# Reshaping a nanobody against a PqqD family chaperone

The surface covered by this nanobody had two parts. One was a set of strands with exposed hydrophobic side chains and a backbone edge available for hydrogen bonding, bordered by acidic residues. The other was an adjoining helical patch containing phenylalanine, serine and methionine. Both belonged to the target, a lasso peptide biosynthesis PqqD family chaperone from Gammaproteobacteria.

Target sequence: MLNINKTIKRTEGIVEVVIDGELVMMSIENGAYYGLDTVASRVWELIEKPQTIKAICEQLLEEFDVTKEQCLEDIFTFLNSMDEQKVIDIVN

Starting nanobody: QVQLVESGGGVVQPGRSLRLSCAASGSNSSDFIMGWYRQAPGKQRELVASIFHDGSIRNYADSVKGRFTISRDNSKNTMYLQMNSLKPEDTAVYYCYAFETDDDDDLWEFGPLYWGQGTQVTVSS

Backbone model:
Amino acid sequence: MLNINKTIKRTEGIVEVVIDGELVMMSIENGAYYGLDTVASRVWELIEKPQTIKAICEQLLEEFDVTKEQCLEDIFTFLNSMDEQKVIDIVN
Amino acid sequence: QVQLVESGGGVVQPGRSLRLSCAASGSNSSDFIMGWYRQAPGKQRELVASIFHDGSIRNYADSVKGRFTISRDNSKNTMYLQMNSLKPEDTAVYYCYAFETDDDDDLWEFGPLYWGQGTQVTVSS
Repeated sequence: MLNINKTIKRTEGIVEVVIDGELVMMSIENGAYYGLDTVASRVWELIEKPQTIKAICEQLLEEFDVTKEQCLEDIFTFLNSMDEQKVIDIVN
Repeated sequence: QVQLVESGGGVVQPGRSLRLSCAASGSNSSDFIMGWYRQAPGKQRELVASIFHDGSIRNYADSVKGRFTISRDNSKNTMYLQMNSLKPEDTAVYYCYAFETDDDDDLWEFGPLYWGQGTQVTVSS
């Protein structure tokens, strides 16, 4: 179960390209591509180094006009999906 | 099941040219974004070039701009990489890749990535 104290890091081997202004990630190991919207792309940038979910949400609240509750709900949903797709590792 | 087969690799001297081909089978490649990545021994994978399904948008890594040209012939389900003015640092296994994007807007989208077995390019004096 994810919580705000968990640390998120990028899985190794993910390759990135920006295509028509949109970030696309690819994993040979996973056999998959991943297209990210603006918020997801920002989350990906924030975890260039490992970050807690709390730190990610705090930064997103400064940049986007959302409530804390909406931010956490969306982040948990997104990060669970990324974890299921093996593009992030949950540390701690 | 989509399959990609690369060809055209070889050993060449610096300053020479090669043309790589990537033939797709098992689906209509005109629905795919396609491209090339390369990996040299002990190095991370590097995206080299990509091309939109209709050829309208083409992207290149800074390291190959002006020297490499990506193209496609959708009637033959084949993509090409023309590599001019080859340098020793271009030595790598070159892989083509392909994926088909979906118009559904969720938080993020994902799907299968296809790639070939690779073709070796060696640039050596």

All structures and changes in binding described here were computed, and none was checked by experiment. Residues are numbered sequentially along each chain, without an antibody numbering scheme.

At the start, the nanobody's third binding loop, CDR3, ran along target G31 to G35 and reached the helix around F78. CDR1 and CDR2 met the target near I19, while framework residues covered target V15, V17, M26 and I28. Each mutant was built from, and compared with, the best design up to that point, called the parent sequence.

## Mutant 1: G111D + L113M

Predicted binding was far weaker with G111D + L113M. In the parent sequence, these CDR3 residues formed backbone hydrogen bonds with target Y33 and G31, respectively, and the leucine rested against target M26 and A32. The mutant could not be placed reliably. A side chain at 111 may have crowded the paired backbones, although the methionine could also have contributed.

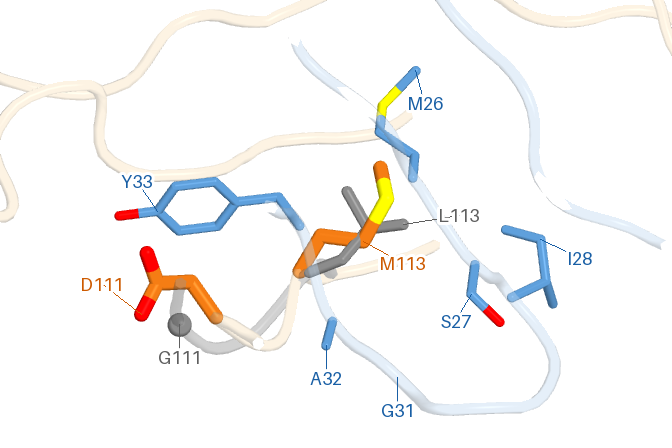
L113M and G111D overlaid on the parent's pose near target M26, G31 and Y33, with old side chains gray, new ones orange and target residues blue. The close-ups each come from a single predicted structure, whose polar contacts are dashed; a bond that most other predictions lack is treated as absent in the text.

## Mutant 2: E100D + L113I

The CDR3 pair E100D + L113I was predicted to impair binding. The shorter aspartate preserved a backbone hydrogen bond to target Y33. Isoleucine retained the leucine's contacts and also touched target Y33, so the contacts offered no clear explanation for the decline.

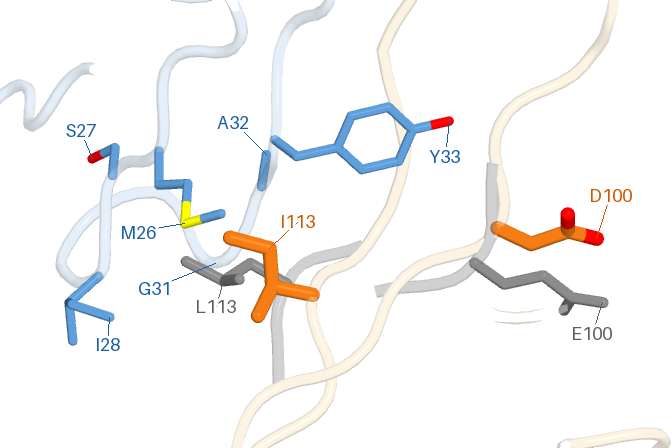
L113I and E100D beside target M26, G31, A32 and Y33.

## Mutant 3: E109T + F110L + G111E

With E109T + F110L + G111E, the nanobody was expected to be a much weaker binder. Binder E109 and G111 had paired with the backbone of target G35 and Y33, while F110 between them lay against target Y34 and Q85. No dependable complex emerged. Replacing G111 with an acid was again a possible cause, as was losing the aromatic ring next door.

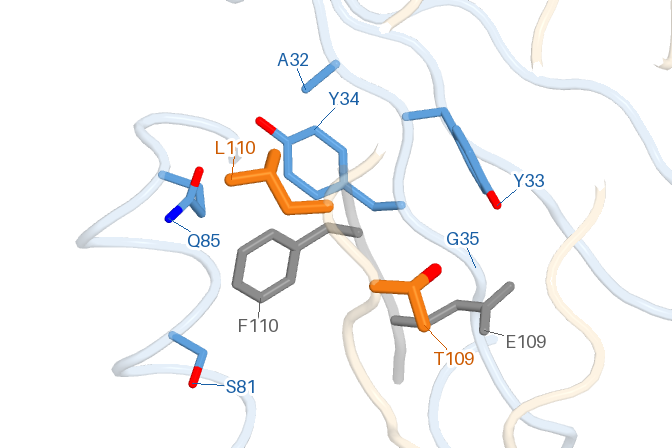
F110L and E109T near target Y34, G35 and Q85.

## Mutant 4: G55A + W108Y + E109H + F110M

The combination G55A + W108Y + E109H + F110M was expected to enhance affinity, and it became the parent sequence. Tyrosine at 108 reached less of the surface than tryptophan, but still packed against target L36, F78 and M82 and hydrogen bonded to S81. Methionine at 110 preserved contact with target Y34 and Q85. Position 55, in CDR2, made no lasting contact before or after.

Histidine at 109 kept the backbone pairing with target G35, and added packing against target Y33 and hydrogen bonds to E22 and the G35 backbone. Exchanging a negative charge for a hydrogen bond donor near a glutamate plausibly helped, though no substitution was tested alone. Elsewhere, binder L113 gained contact with target I28.

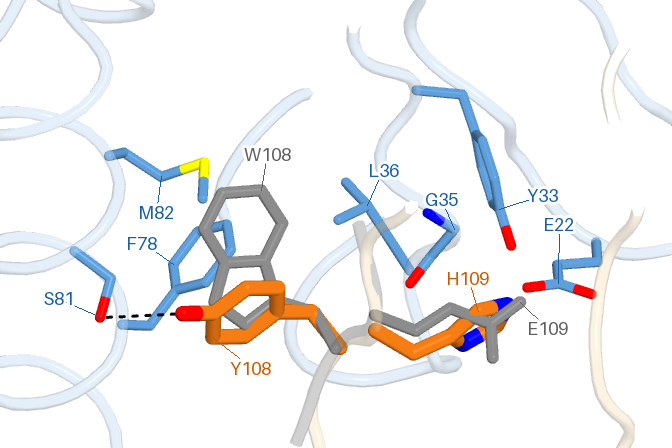
W108Y and E109H among target E22, Y33, G35, F78 and S81.

## Mutant 5: I33F + T101L + G111D + L113V

By the score, I33F + T101L + G111D + L113V was far inferior to the new parent sequence. Binder I33 in CDR1 had touched target I19, and binder T101 had touched target Y33. Both grew bulkier while the backbone-pairing positions 111 and 113 also changed. The resulting pose was too uncertain to interpret, but the outcome again fitted a need for glycine at 111.

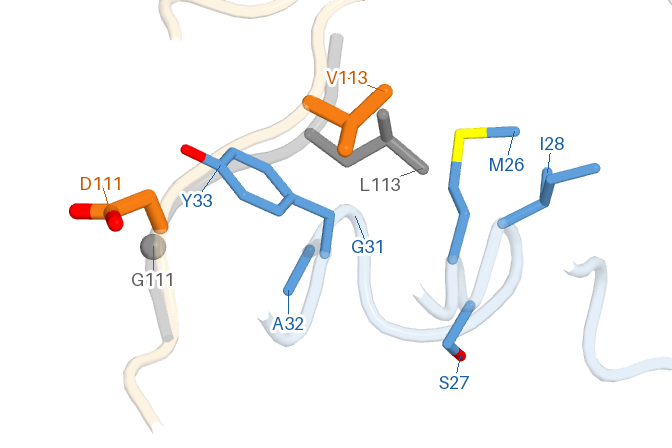
L113V and G111D near target M26, I28, G31 and Y33.

## Mutant 6: E100Y + D102E + H109D + L113V

Together, E100Y + D102E + H109D + L113V were expected to reduce affinity sharply. Aspartate at 109 held on to the target G35 backbone but lost the bond to target E22 and the packing against Y33. The smaller valine at 113 no longer reached target I28, though it touched Y33. Contacts at binder positions 100 and 102 were unchanged. Intact backbone pairing apparently could not make up for less suitable side chains.

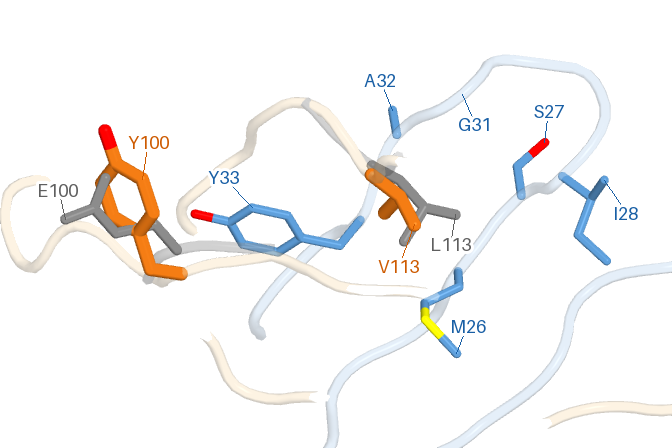
L113V and E100Y with target M26, I28, A32 and Y33.

## Mutant 7: S50I + I57D + Y97E

Predicted binding weakened with S50I + I57D + Y97E. In CDR2, isoleucine at 50 gained contact with target I19, but aspartate at 57 lost contact with target D20, perhaps through charge repulsion. In CDR3, glutamate at 97 only grazed target M26, against which the tyrosine had packed. Acids placed beside another acid and a hydrophobic patch may have outweighed the added packing.

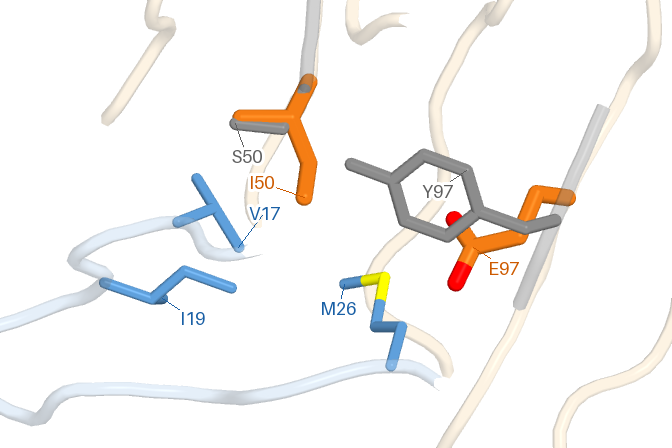
S50I and Y97E beside target V17, I19 and M26.

## Mutant 8: Y97F + G111R + L113N

The mutant carrying Y97F + G111R + L113N was expected to be a far weaker binder. Its position on the target was unresolved. Phenylalanine preserved the ring that had met target M26, so the likelier causes were a bulky arginine where the backbone had paired with target Y33 and a polar asparagine where leucine had covered target M26 and I28.

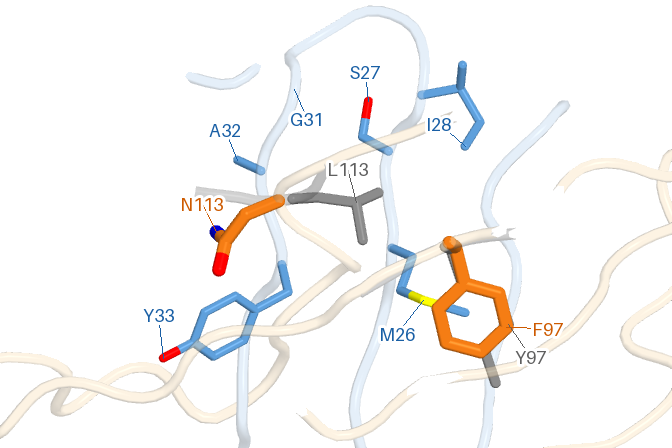
L113N and Y97F overlaid on the parent's pose near target M26, I28 and A32.

## Mutant 9: F99M + E100D + L107H + G111L

F99M + E100D + L107H + G111L was predicted to impair binding severely. Binder F99 had covered target I19, V24, M26 and Y33, while binder L107 had sat against target V39, A40, D74 and F78. No trustworthy pose showed what became of either patch. Acidic, basic and now hydrophobic replacements for G111 had all accompanied large losses, suggesting a problem of space or backbone shape more than charge.

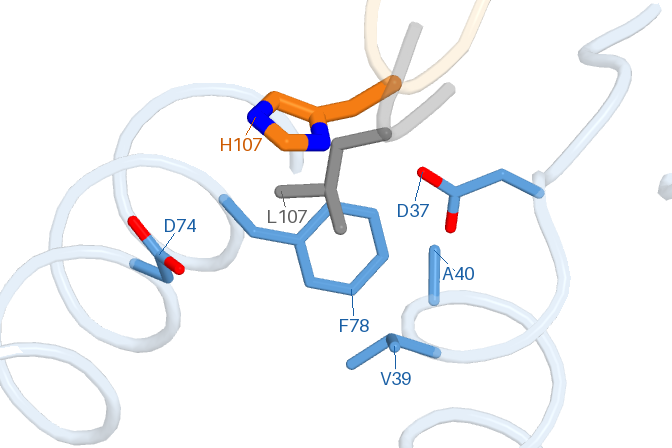
L107H among target D37, V39, A40, D74 and F78.

## Mutant 10: Y108W + L113P

Predicted binding was much weaker for Y108W + L113P, and the modelled complex was unreliable. Tryptophan had already fitted against target F78 and M82 in the starting design, which made proline the stronger suspect. Proline restricts the backbone and lacks an amide hydrogen, so it could have disrupted the pairing between binder 113 and target G31.

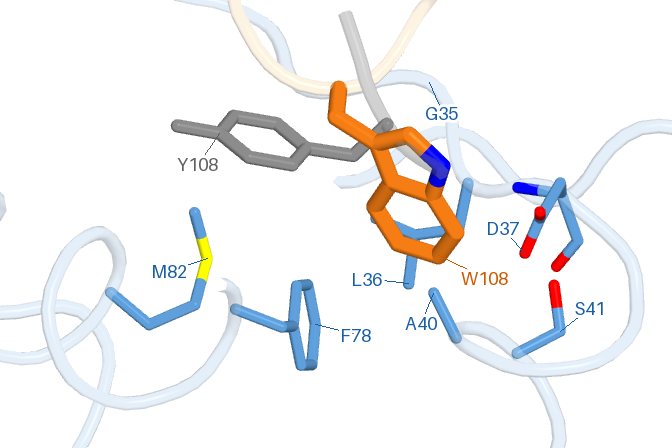
Y108W overlaid on the parent's pose beside target L36, F78 and M82.

## Mutant 11: F52L + Y97F + L107Y + L113G

The set F52L + Y97F + L107Y + L113G was inferior by the score. Tyrosine at 107 gained a hydrogen bond to target D74 but gave up packing against V39, A40 and F78. Glycine at 113 kept only the backbone bond to target G31, and leucine at 52 lost target D20. Although phenylalanine at 97 added target V17, the lost packing probably counted for more than the new contacts.

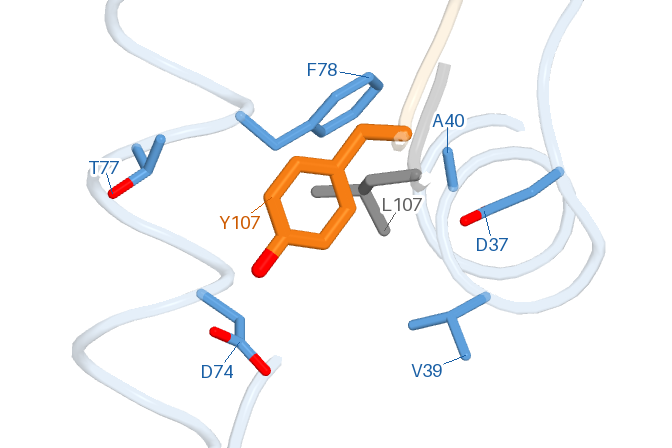
L107Y near target D37, A40, D74 and F78.

## Mutant 12: L107A + H109S + L113I

L107A + H109S + L113I was expected to reduce affinity greatly. Alanine shortened the side chain that had reached target F78, serine removed the ring that had met target E22 and Y33, and isoleucine changed the branching beside target M26. Several CDR3 anchors may have loosened at once, but there was no credible pose to confirm it.

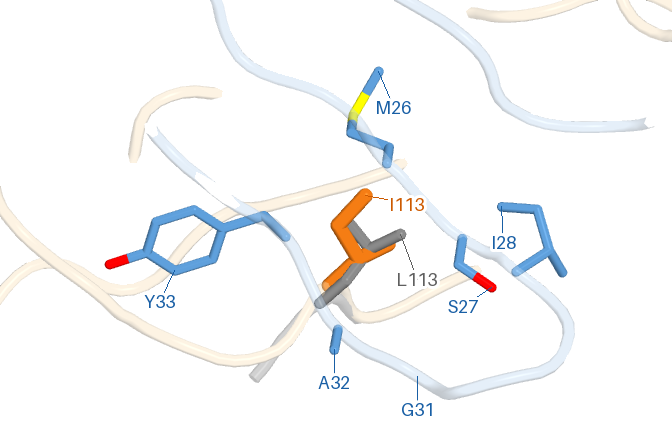
L113I overlaid on the parent's pose near target M26, I28, G31 and A32.

## Mutant 13: H109S + L113T

A much weaker binder was also expected from H109S + L113T. This mutant could not be placed with confidence either, even with binder L107 intact. Serine was probably too short to span target E22 and Y33, and the small, polar threonine was a doubtful match for target M26 and I28. Their separate effects remained unknown.

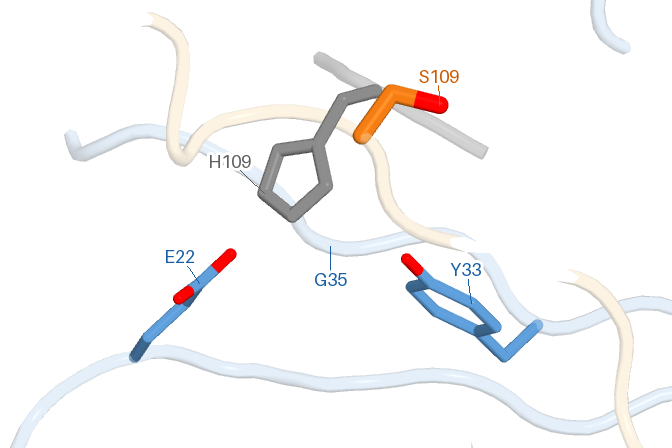
H109S overlaid on the parent's pose beside target E22, Y33 and G35.

## Mutant 14: I33V + T101D

I33V + T101D was predicted to improve binding, and both substitutions entered the parent sequence. Valine in CDR1 maintained the contact with target I19. Aspartate at 101 lost the threonine's packing against target Y33 and sat close to target E22, normally an unfavorable meeting of like charges. Binder F99 also lost touch with target I19. These contacts did not account for the gain.

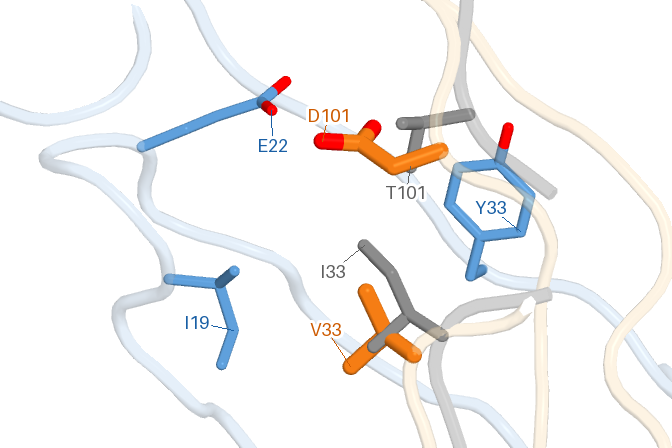
T101D and I33V with target I19, E22 and Y33.

## Mutant 15: S29T + Y97F + E100D

Predicted binding was stronger with S29T + Y97F + E100D, and all three were carried forward. Phenylalanine at 97 contacted target V17 as well as M26, a nonpolar setting that may have suited a ring without a hydroxyl. Position 29 in CDR1 stayed off the interface, and aspartate at 100 kept its backbone bond to target Y33. Nearby, binder D102 gained a backbone bond to that same tyrosine, and binder Y108 reached target Y34.

Both Y97F and E100D had appeared in earlier, inferior mutants, a reminder that a poor combination need not rule out each of its members.

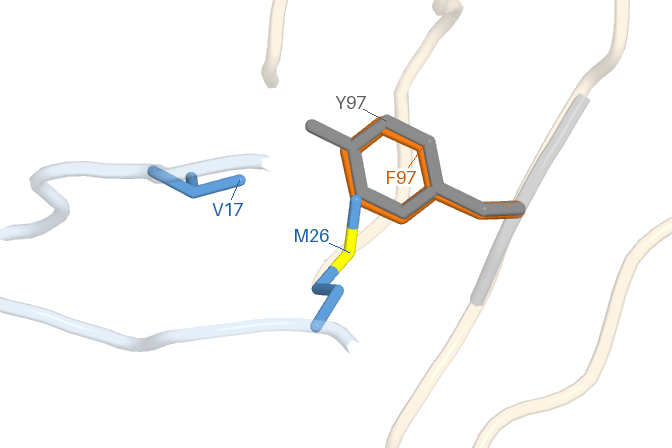
Y97F beside target V17 and M26.

## Mutant 16: F52L + D100E + P112A + L113I

Against the updated parent sequence, F52L + D100E + P112A + L113I was far inferior by the score. Leucine at 52 merely brushed target I19, whereas phenylalanine had covered both I19 and D20. Isoleucine at 113 lost target I28. Contacts at binder 100 and 112 stayed the same, although removing proline may have made CDR3 more flexible and compounded the thinner packing.

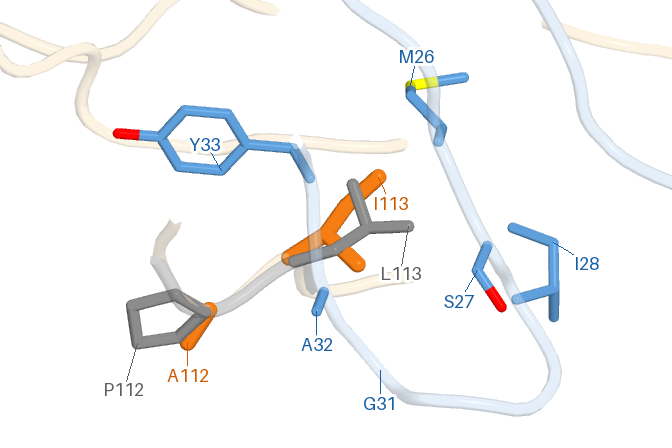
L113I and P112A near target M26, I28, G31 and A32.

## Mutant 17: F99W + D106L + L107T

F99W + D106L + L107T was expected to reduce affinity substantially, and it gave no reliable binding arrangement. Tryptophan may have been too large for the site formed by target V24, M26 and Y33, while threonine at 107 offered less hydrophobic surface to target F78. Binder D106 had made only marginal contact with target D37, leaving its role unclear.

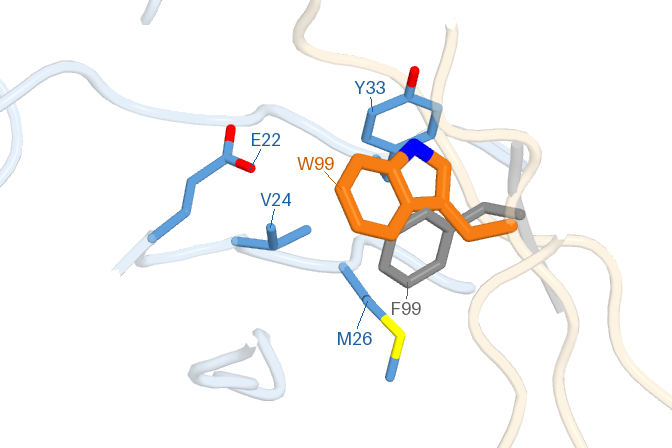
F99W overlaid on the parent's pose among target E22, V24, M26 and Y33.

## The resulting nanobody

Mutant 15 was the best design overall, with predicted binding far stronger than at the start and a confidently modelled interface. It carried S29T + I33V + G55A + Y97F + E100D + T101D + W108Y + E109H + F110M.

Final sequence: QVQLVESGGGVVQPGRSLRLSCAASGSNTSDFVMGWYRQAPGKQRELVASIFHDASIRNYADSVKGRFTISRDNSKNTMYLQMNSLKPEDTAVYYCFAFDDDDDDDLYHMGPLYWGQGTQVTVSS

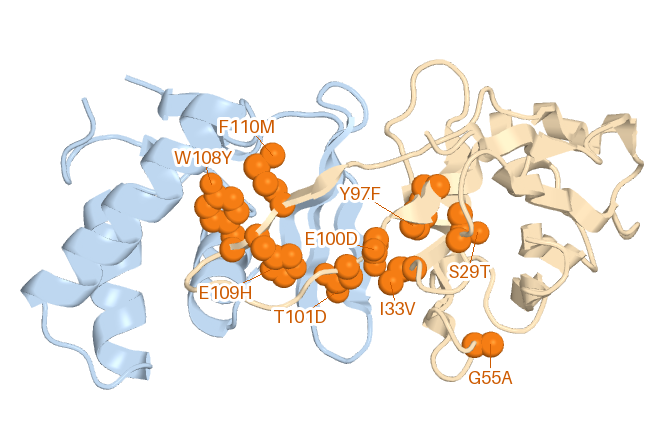
The whole final complex, with the target pale blue, the binder pale orange and side chains that differ from the start shown as orange spheres.

## What this target wants from a binder

The predictions favored a CDR3 whose backbone paired with the target, joining binder positions 107, 109, 111 and 113 to target D37, G35, Y33 and G31. Along that stretch, they favored leucine at 107 and an aromatic residue at 108 against target F78, histidine at 109 beside target E22, and a hydrophobic residue at 110 against target Y34. Glycine at 111 and leucine at 113 were the most consistent preferences, since every mutant that replaced either fell behind its parent.

Over the target's strands, the preferred design placed phenylalanines at binder 52, 97 and 99, covering target I19, V17, V24 and M26, with a small hydrophobic residue at binder 33. Framework Y37, R45 and W115 surrounded target I28, and R45 also formed a salt bridge with target E29.

The predictions argued against any side chain at 111, against smaller, polar or differently branched residues at 113, and against trading hydrophobic packing at 97 or 107 for polar groups. Because substitutions always came in combination, each of these preferences remained an inference from the overall pattern.